# Fitting an antibody to an Exiguobacterium glyoxalase-family protein

A protein surface that mixes charges, oily side chains and exposed backbone poses an awkward chemical problem. A binder must cover the nonpolar parts while offering a partner to each polar group it takes away from water. The site here is such a mixture, made of a long loop and neighbouring pieces of helix and strand on the glyoxalase/bleomycin resistance protein/dioxygenase from Exiguobacterium. All structures and binding outcomes below come from computational prediction, and none has been measured.

Target sequence: MKQIHHLCIQTTDYTASKTFYEHLGFELVQESPDFHSRAFNSWLKLGDFYIELQTNKVDETLTSYTKHTAGPVHFALYVDDLQAEVARLEQLGIPFLPKHGGNIYFVVDGHLSKLKAPEGTIIELRDTWTIKE

Starting antibody Fv: VH: EVQLQESGPSLVKPSQTLSLTCSVTGDSEVADYISWIRKFPGNKLEYMGYILYDGETDYHPSLKSRISITRDTSKNQHYLQLSSVTTEDTATYYCANMVKDYWGEGTLVTVSA VL: DIVLTQSPATLSVTPGDSVSLSCRASQSIETYLHWYQQKSHESPRLLIKYVKQLLSGIPSRFSGSGSGTDFTLSINSVETEDFGMYFCQQAYPAPVTFGGGTKLEIK

A model of the two together, with the target as the first chain:
């Protein structure tokens, strides 16, 4: 059996990124300061999924994330009450990427909302789980 | 204090292009999502379209052949162009960030010979 | 396009009256309906989003209800500053559309 375990995310602003993912419901389960030349390497958990959140190594400079970089574009969280979750996140001041007149918009058979994390990661919130085959 | 201000000519002749500018001051995040809305005589509102921070646009289908929304990121200015106008295009034109609920004061444009 | 039909077109009341404004959608938009107020010579102002979510600073005398195709904006004990135009708006499928408006005026 194979199962998705985690996504590794680098940031230059650890506190901002950690706080952002905690606002999404991730729980910090391990925090390692001064880890292999990084100021921080941490694990956050939501359900059976982990984020490994790490700062750059002290002698490295990160290139800014853009949607024009080949590779991962976003990851998604399923939410059962998208309007309530978006309202909650709006009250927390979370940045959104709106479309079609709002922070929540209809696409094909469901609704989406997109967030921008401090390090530049795009997170999609969706109210539809099943992808029709 | 965030402010949106529409500017441009108040009188345009039929068949010409209506050109308006929206200037955003006080918060660059408001400029990342700008819509244009117009209010006709008789108080009917029409959503015209939007432009995002990355230049992506979406236009109301009834206007798609004649509308262009662009932006200058260095000036925090957004531009509306509506070609081939008729008297039916007489309206008060607003720029807005409808997500954050910031609206310009509106500018009346009259299309008349 | 989703057509939003507002009724009545005009509602004349005395301050202190309670009123209900109707918005009907041409097809189901679930709860993706918003309400705007526009006073004379002012820009539109968002009052309520997603049927029931009052924006910060909006008085609690405003409330919304409904789902699917039938929606109501209620004002409990109208105050003099409440007179003006009220529009419903949706973006459940694009494009964004507005209702034709209800004018709330002093009797």
């Amino acid at each position: 059996m194979k199962q998705i375990h985690h996504l590794c995310i680098q940031t230059t602003d650890y506190t901002a990124s950690k706080t952002f993912y905690e606002h999404l419901g991730f729980e910090l389960v391990q925090e390692s300061p001064d880890f292999h030349s990084r100021a921080f390497n941490s694990w956050l958990k939501l359900g059976d999924f982990y984020i490994e959140l790490q700062t750059n190594k002290v002698d490295e400079t990160l290139t800014s994330y853009t949607k024009h970089t080949a590779g991962p574009v976003h990851f998604a969280l399923y939410v059962d009450d998208l309007q309530a979750e978006v309202a909650r996140l709006e009250q927390l001041g979370i940045p959104f990427l709106p479309k079609h007149g709002g922070n929540i918009y209809f696409v094909v058979d469901g609704h989406l909302s997109k967030l921008k994390a401090p390090e530049g990661t795009i997170i999609e919130l969706r109210d539809t789980w099943t992808i029709k085959e | 204090e965030v402010q949106l201000q529409e500017s441009g000519p108040s009188l345009v002749k039929p068949s010409q292009t209506l050109s308006l500018t929206c200037s955003v001051t006080g918060d660059s995040e408001v400029a990342d999502y700008i819509s244009w809305i117009r209010k006709f005589p008789g108080n009917k509102l029409e959503y015209m379209g939007y432009i995002l921070y990355d230049g992506e646009t979406d236009y109301h289908p009834s206007l798609k052949s004649r509308i262009s929304i662009t932006r200058d990121t260095s000036k925090n200015q957004h531009y509306l162009q509506l070609s081939s106008v008729t008297t039916e295009d007489t309206a008060t034109y607003y720029c807005a960030n409808m997500v954050k609920d910031y609206w310009g004061e509106g500018t009346l444009v009259t299309v008349s010979a | 396009d989703i057509v939003l039909t507002q009724s009545p077109a005009t509602l004349s009341v005395t301050p202190g009256d309670s009123v209900s404004l109707s918005c009907r959608a041409s097809q189901s938009i679930e709860t993706y309906l918003h309400w705007y107020q526009q006073k004379s010579h002012e820009s539109p102002r968002l009052l309520i989003k997603y049927v029931k979510q009052l924006l910060s600073g909006i008085p609690s005398r405003f409330s919304g209800s409904g789902s699917g195709t039938d929606f109501t904006l209620s004002i409990n004990s109208v105050e003099t500053e409440d007179f003006g135009m009220y529009f419903c708006q949706q973006a459940y499928p694009a494009p964004v559309t507005f209702g034709g408006g209800t004018k709330l005026e002093i009797k």

Numbering is sequential along each chain. Antibody residues are marked heavy or light, and all others belong to the target. Each design is compared with the parent sequence, meaning the best one found up to that point.

1. Could heavy D58→N boost the predicted affinity for the target? No, binding likely stays level. In CDR-H2, the aspartate hydrogen-bonds to target H100, whereas the neutral asparagine only brushes it. That bond appears to contribute little, and the starting sequence remains the parent.

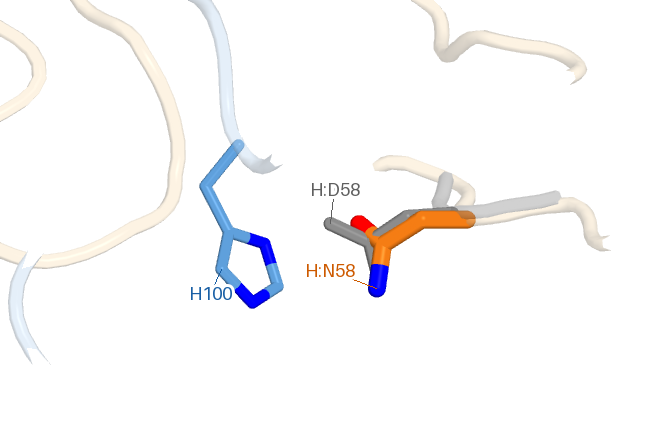
Heavy D58→N is shown beside target H100, with the old side chain gray, the new one orange and target residues blue, as in all the close-ups. Dashes in these pictures mark polar contacts in a single prediction; the text counts only contacts that most of the models share.

2. What is heavy E56→D / light Y32→F / light V96→L predicted to do to the interaction? Nothing notable; it holds. The shorter acid at heavy 56 loses its salt bridge to target K99. Light F32 still lies against I104 and H111 but leaves Q83, and light Y92 slips off H111. In return, light L96 fits more closely against H100 and G101, heavy E29 meets P95, and light E30 hydrogen-bonds to H111. Gains and losses may cancel, and the parent stands.

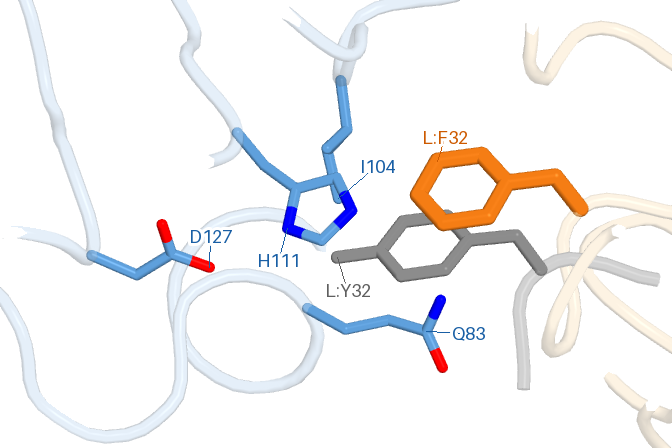
Light Y32→F is shown with target Q83, I104, H111 and D127.

3. Is predicted binding enhanced by light P93→R? Yes, it is enhanced. The CDR-L3 proline makes no lasting contact, while arginine rests against target F106, an aromatic ring that suits its long, flat-tipped side chain. Light Y92 gives up F106 and gains a backbone hydrogen bond to H111, and heavy V99 picks up N103. The benefit may come both from the new side chain and from freeing the loop of proline's constraint. This design becomes the parent.

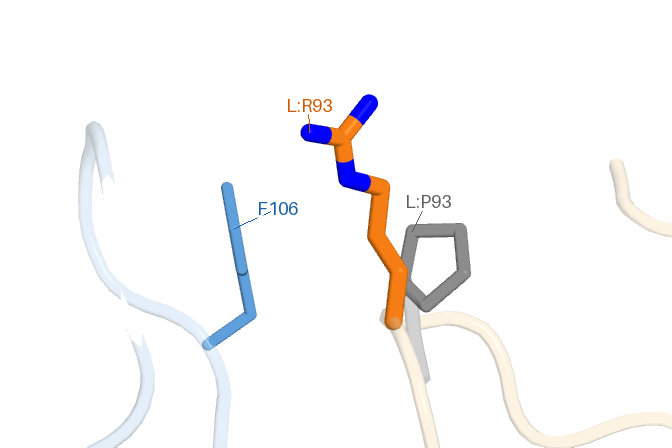
Light P93→R is shown with target F106.

4. Does light Y92→F reduce predicted binding? No, binding holds. Either ring at this CDR-L3 position lies against target H111, and the hydrogen bond to H111 comes from the backbone, which both residues share. The hydroxyl seems dispensable, but with no gain the parent keeps tyrosine.

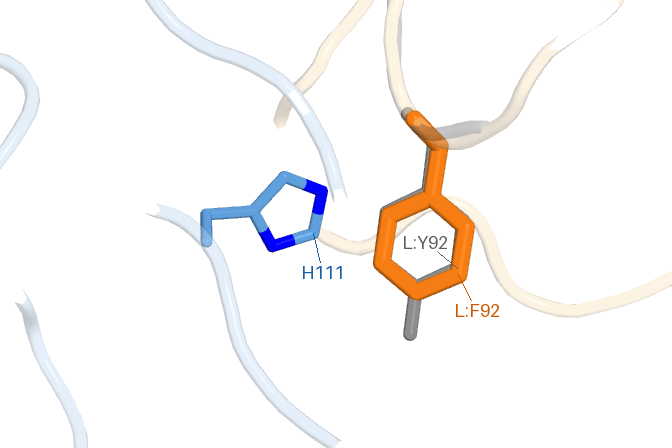
Light Y92→F is shown with target H111.

5. Would light T31→N be expected to raise or lower binding? Lower it, most likely. The CDR-L1 threonine hydrogen-bonds to Q83 on a target helix, and asparagine merely grazes that residue. Both side chains are polar, so the loss probably reflects where each places its bonding group. Threonine stays.

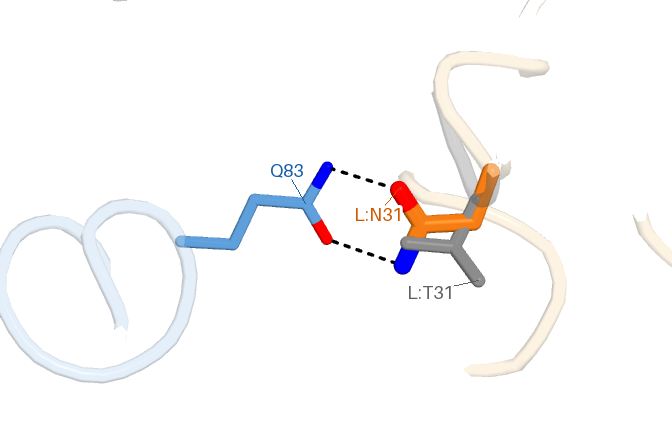
Light T31→N is shown with target Q83.

6. How should heavy V99→Y rank against the parent sequence in predicted binding? Below it. The CDR-H3 valine nestles against target P98, G102 and N103. Tyrosine keeps P98 and N103 but loses G102, which suggests that a large ring cannot sit as close to this glycine-rich turn. The mutation is dropped.

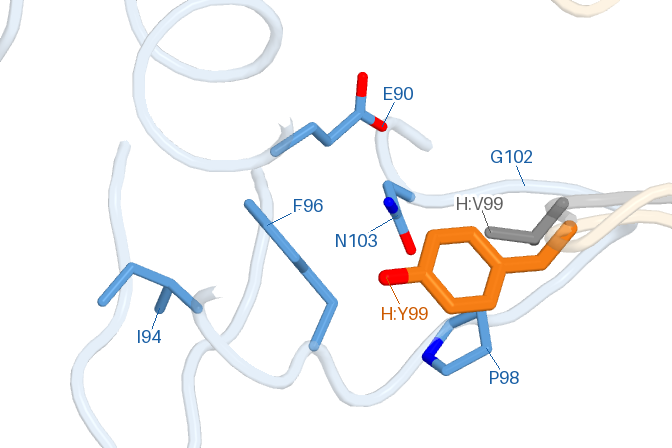
Heavy V99→Y is shown with target P98, G102, N103 and nearby residues.

7. Could heavy L52→D boost the predicted affinity? Yes, it likely boosts it a great deal. Leucine at this CDR-H2 position hardly reaches target P98, while aspartate forms a salt bridge with K99. An underused oily side chain thus gives way to a charge that complements the neighbouring lysine, the probable source of the gain. This design is the new parent.

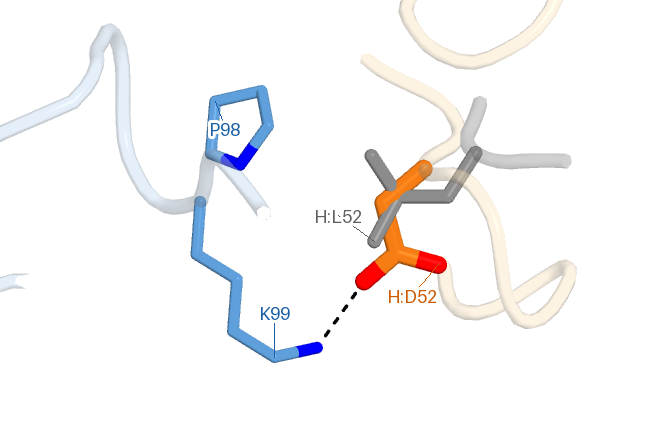
Heavy L52→D is shown with target P98 and K99.

8. What does light Y50→H do to the modelled interaction? Nothing notable. The CDR-L2 tyrosine covers target Q83 and I104, and the smaller histidine retains only Q83. The I104 contact seems expendable from this position, perhaps because light Y32 also covers that residue. The parent is unchanged.

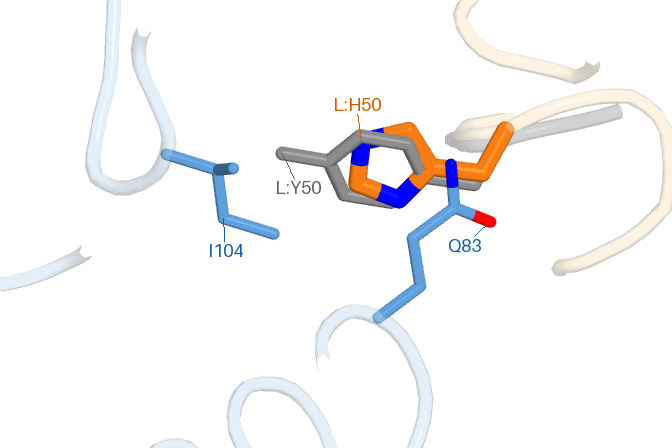
Light Y50→H is shown with target Q83 and I104.

9. Is predicted binding enhanced by light T31→G / light Y32→F / light V96→L? No, it is sharply diminished. Light G31 bonds to target Q83 through its backbone, light F32 keeps Q83, I104 and H111, and light L96 closes on H100 and G101. Heavy V99 loses N103, but these modest shifts hardly explain so large a drop. Design 2 tolerates the latter two mutations, so suspicion falls on the glycine, which may loosen CDR-L1. It is not tested alone, however, and the backgrounds differ. All three mutations are discarded.

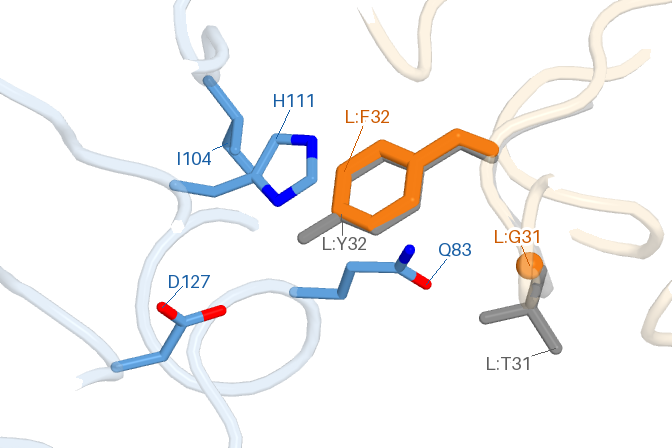
Light Y32→F and light T31→G are shown with target Q83, I104, H111 and D127.

10. Does heavy Y33→K / heavy D54→S / light Y32→P reduce predicted binding? Yes, severely, and the model no longer places the antibody reliably. In the parent, heavy Y33 lies over target P98 and G101 and hydrogen-bonds to the backbone of G101 and G102. Heavy D54 pairs with K67, and light Y32 covers Q83, I104 and H111. The mutations remove two rings and an acid, add a positive charge near a lysine-bearing loop, and put proline into CDR-L1. Any of these could do harm, so the blame cannot be divided. The parent stands.

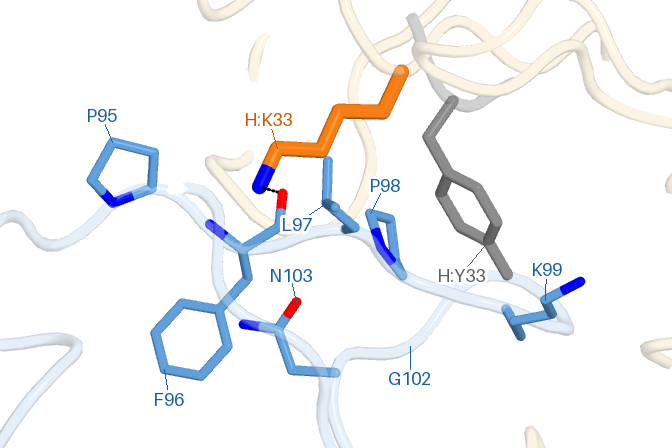
Heavy Y33→K is shown with target P95 through K99, G102 and N103.

11. With heavy D52 now in place, would light Y92→F be expected to raise or lower binding? Neither; it would likely leave binding unchanged. As in design 4, both the ring contact and the backbone hydrogen bond to target H111 survive. The hydroxyl looks optional in either background, and tyrosine is retained.

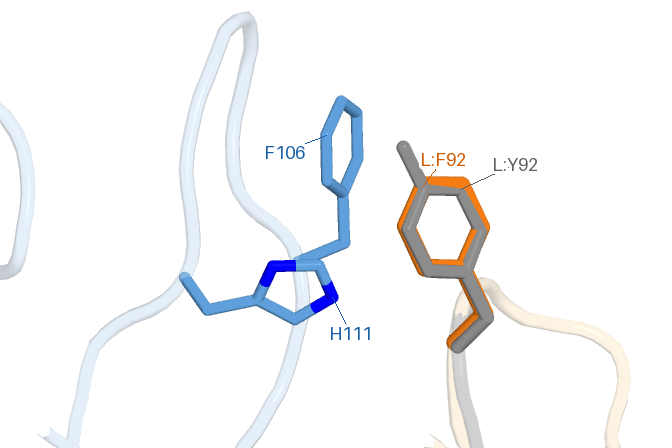
Light Y92→F is shown with target F106 and H111.

12. Where does heavy Y53→M rank against the parent sequence in predicted binding? Level with it. The CDR-H2 tyrosine leans on target L97, while the flexible methionine makes only glancing contact with L97 and K116. Close packing here appears to matter little, and the parent is kept.

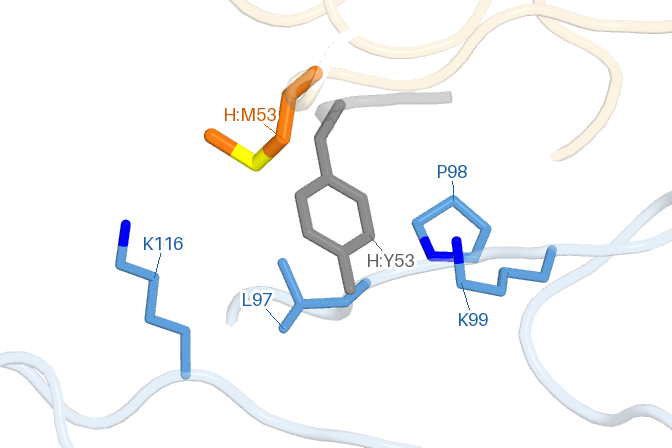
Heavy Y53→M is shown with target L97, P98, K99 and K116.

13. Could light R93→P boost the predicted affinity? No, it likely reduces it greatly. Proline scarcely reaches target F106, and light Y92 returns to that ring while losing its backbone hydrogen bond to H111. A new bond from light Y32 to H111 evidently does not compensate. This reversal of design 3 supports the idea that proline holds CDR-L3 in a less favorable arrangement. Arginine stays.

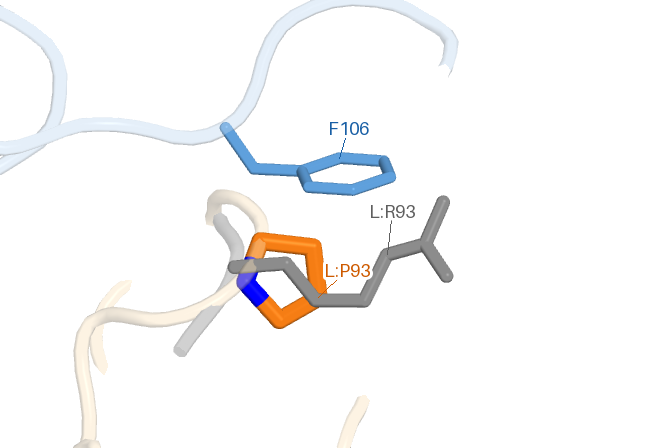
Light R93→P is shown with target F106.

14. What is light K49→I predicted to do to the interaction? It loosens it. This framework lysine forms a salt bridge with E90 on the target helix. Isoleucine is shorter and uncharged, and it finds no lasting contact. The ion pair therefore seems useful even though it lies outside the CDRs, and lysine is retained.

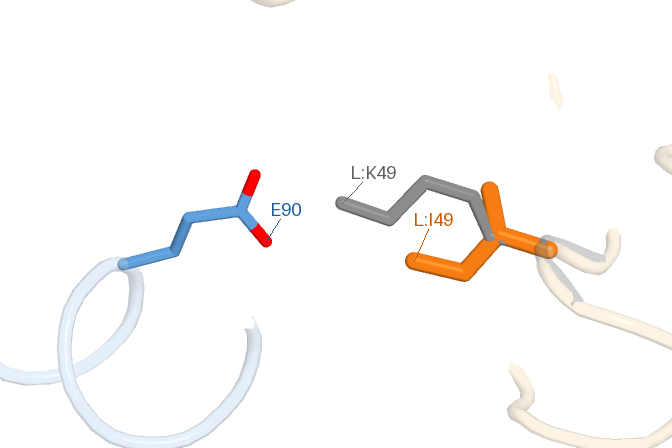
Light K49→I is shown with target E90.

15. Is predicted binding enhanced by heavy Y53→N / light T31→L / light R93→N? No, it is diminished. Heavy N53 loses target L97, light L31 bonds to Q83 through its backbone, and light N93 still touches F106. Losing the threonine would fit designs 5 and 9, but the other two mutations may contribute. None is carried forward.

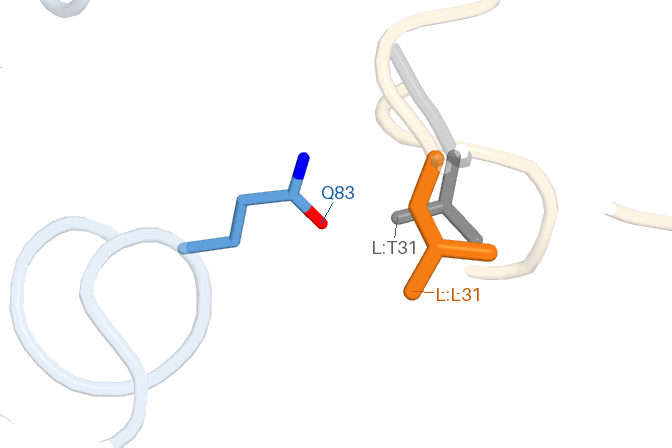
Light T31→L is shown with target Q83.

16. Does heavy S35→D / heavy V99→P / light A94→T reduce predicted binding? No, it increases it. In CDR-H1, D35 hydrogen-bonds to the backbone of target G101, where serine has no stable contact. Heavy P99 keeps P98 and G102 and trades N103 for G101, while light T94 touches H100 as alanine does. Heavy Y33 gains contact with K99 and a bond to the H100 backbone, heavy Y50 loses its own bond to that backbone, and heavy Y47 now meets H100. Together the mutations seem to cradle the target loop more closely, though none can be credited alone. This design becomes the parent.

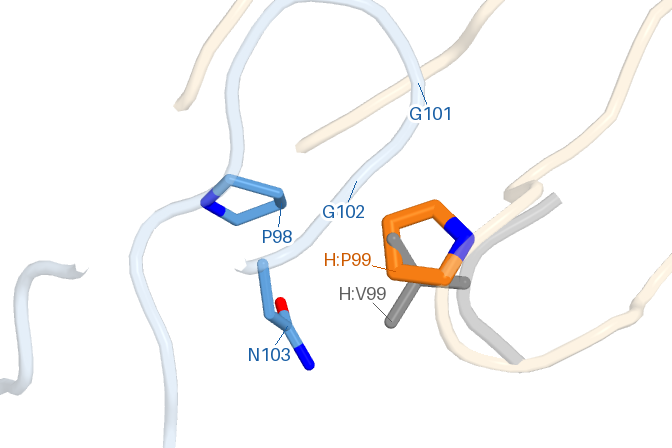
Heavy V99→P is shown with target P98, G101, G102 and N103.

17. Would light Y32→Q be expected to raise or lower binding? Lower it, most likely. The tyrosine ring spans target Q83, I104 and H111, all of which glutamine only skims. Light V96 gains contact with H100, but heavy D35 loses its bond to G101, and heavy Y47 leaves H100 and G101. The broad ring may help seat both chains, and it stays.

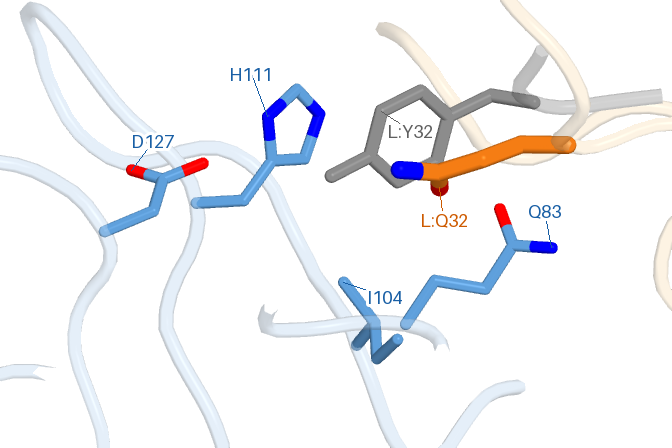
Light Y32→Q is shown with target Q83, I104, H111 and D127.

The best sequence overall is design 16, which carries heavy S35→D / heavy L52→D / heavy V99→P / light P93→R / light A94→T. It is predicted to bind far better than the starting antibody, and its interface is modelled with confidence.

Final sequence: VH: EVQLQESGPSLVKPSQTLSLTCSVTGDSEVADYIDWIRKFPGNKLEYMGYIDYDGETDYHPSLKSRISITRDTSKNQHYLQLSSVTTEDTATYYCANMPKDYWGEGTLVTVSA VL: DIVLTQSPATLSVTPGDSVSLSCRASQSIETYLHWYQQKSHESPRLLIKYVKQLLSGIPSRFSGSGSGTDFTLSINSVETEDFGMYFCQQAYRTPVTFGGGTKLEIK

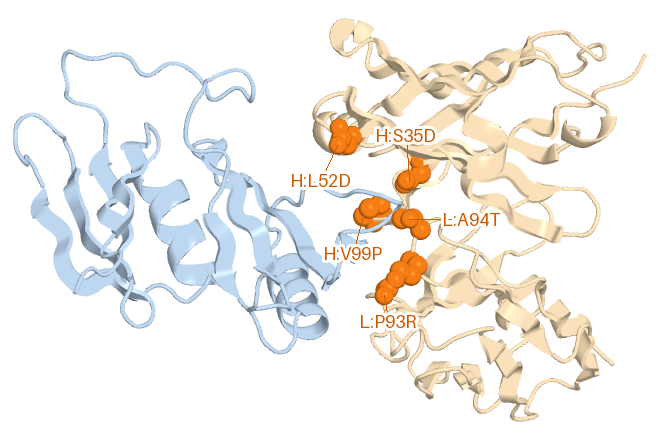
The whole final complex is shown with the target pale blue, the binder pale orange and the side chains that differ from the start as orange spheres.

What does this target want from a binder? The predictions favor complementary charges, above all an aspartate at heavy 52 facing target K99. Heavy E56 and D54 complete an acidic patch against K99 and K67, and light K49 answers E90.

Along the target loop from P98 to G102, the favored design offers close packing and partners for the exposed backbone, using heavy Y33, D35 and Y47. A compact residue, valine or proline, suits heavy 99. On the light chain, the predictions favor threonine at 31 for Q83, an aromatic ring at 32 over I104 and H111, and arginine at 93 against F106. Light 92 accepts either tyrosine or phenylalanine, and heavy 53, heavy 58 and light 50 each tolerate the single substitution tested there.

The predictions argue against proline at light 93, a bulky ring at heavy 99, replacing light T31, giving up the ring at light 32 or the charge at light 49, and stripping heavy Y33, heavy D54 and light Y32 away together.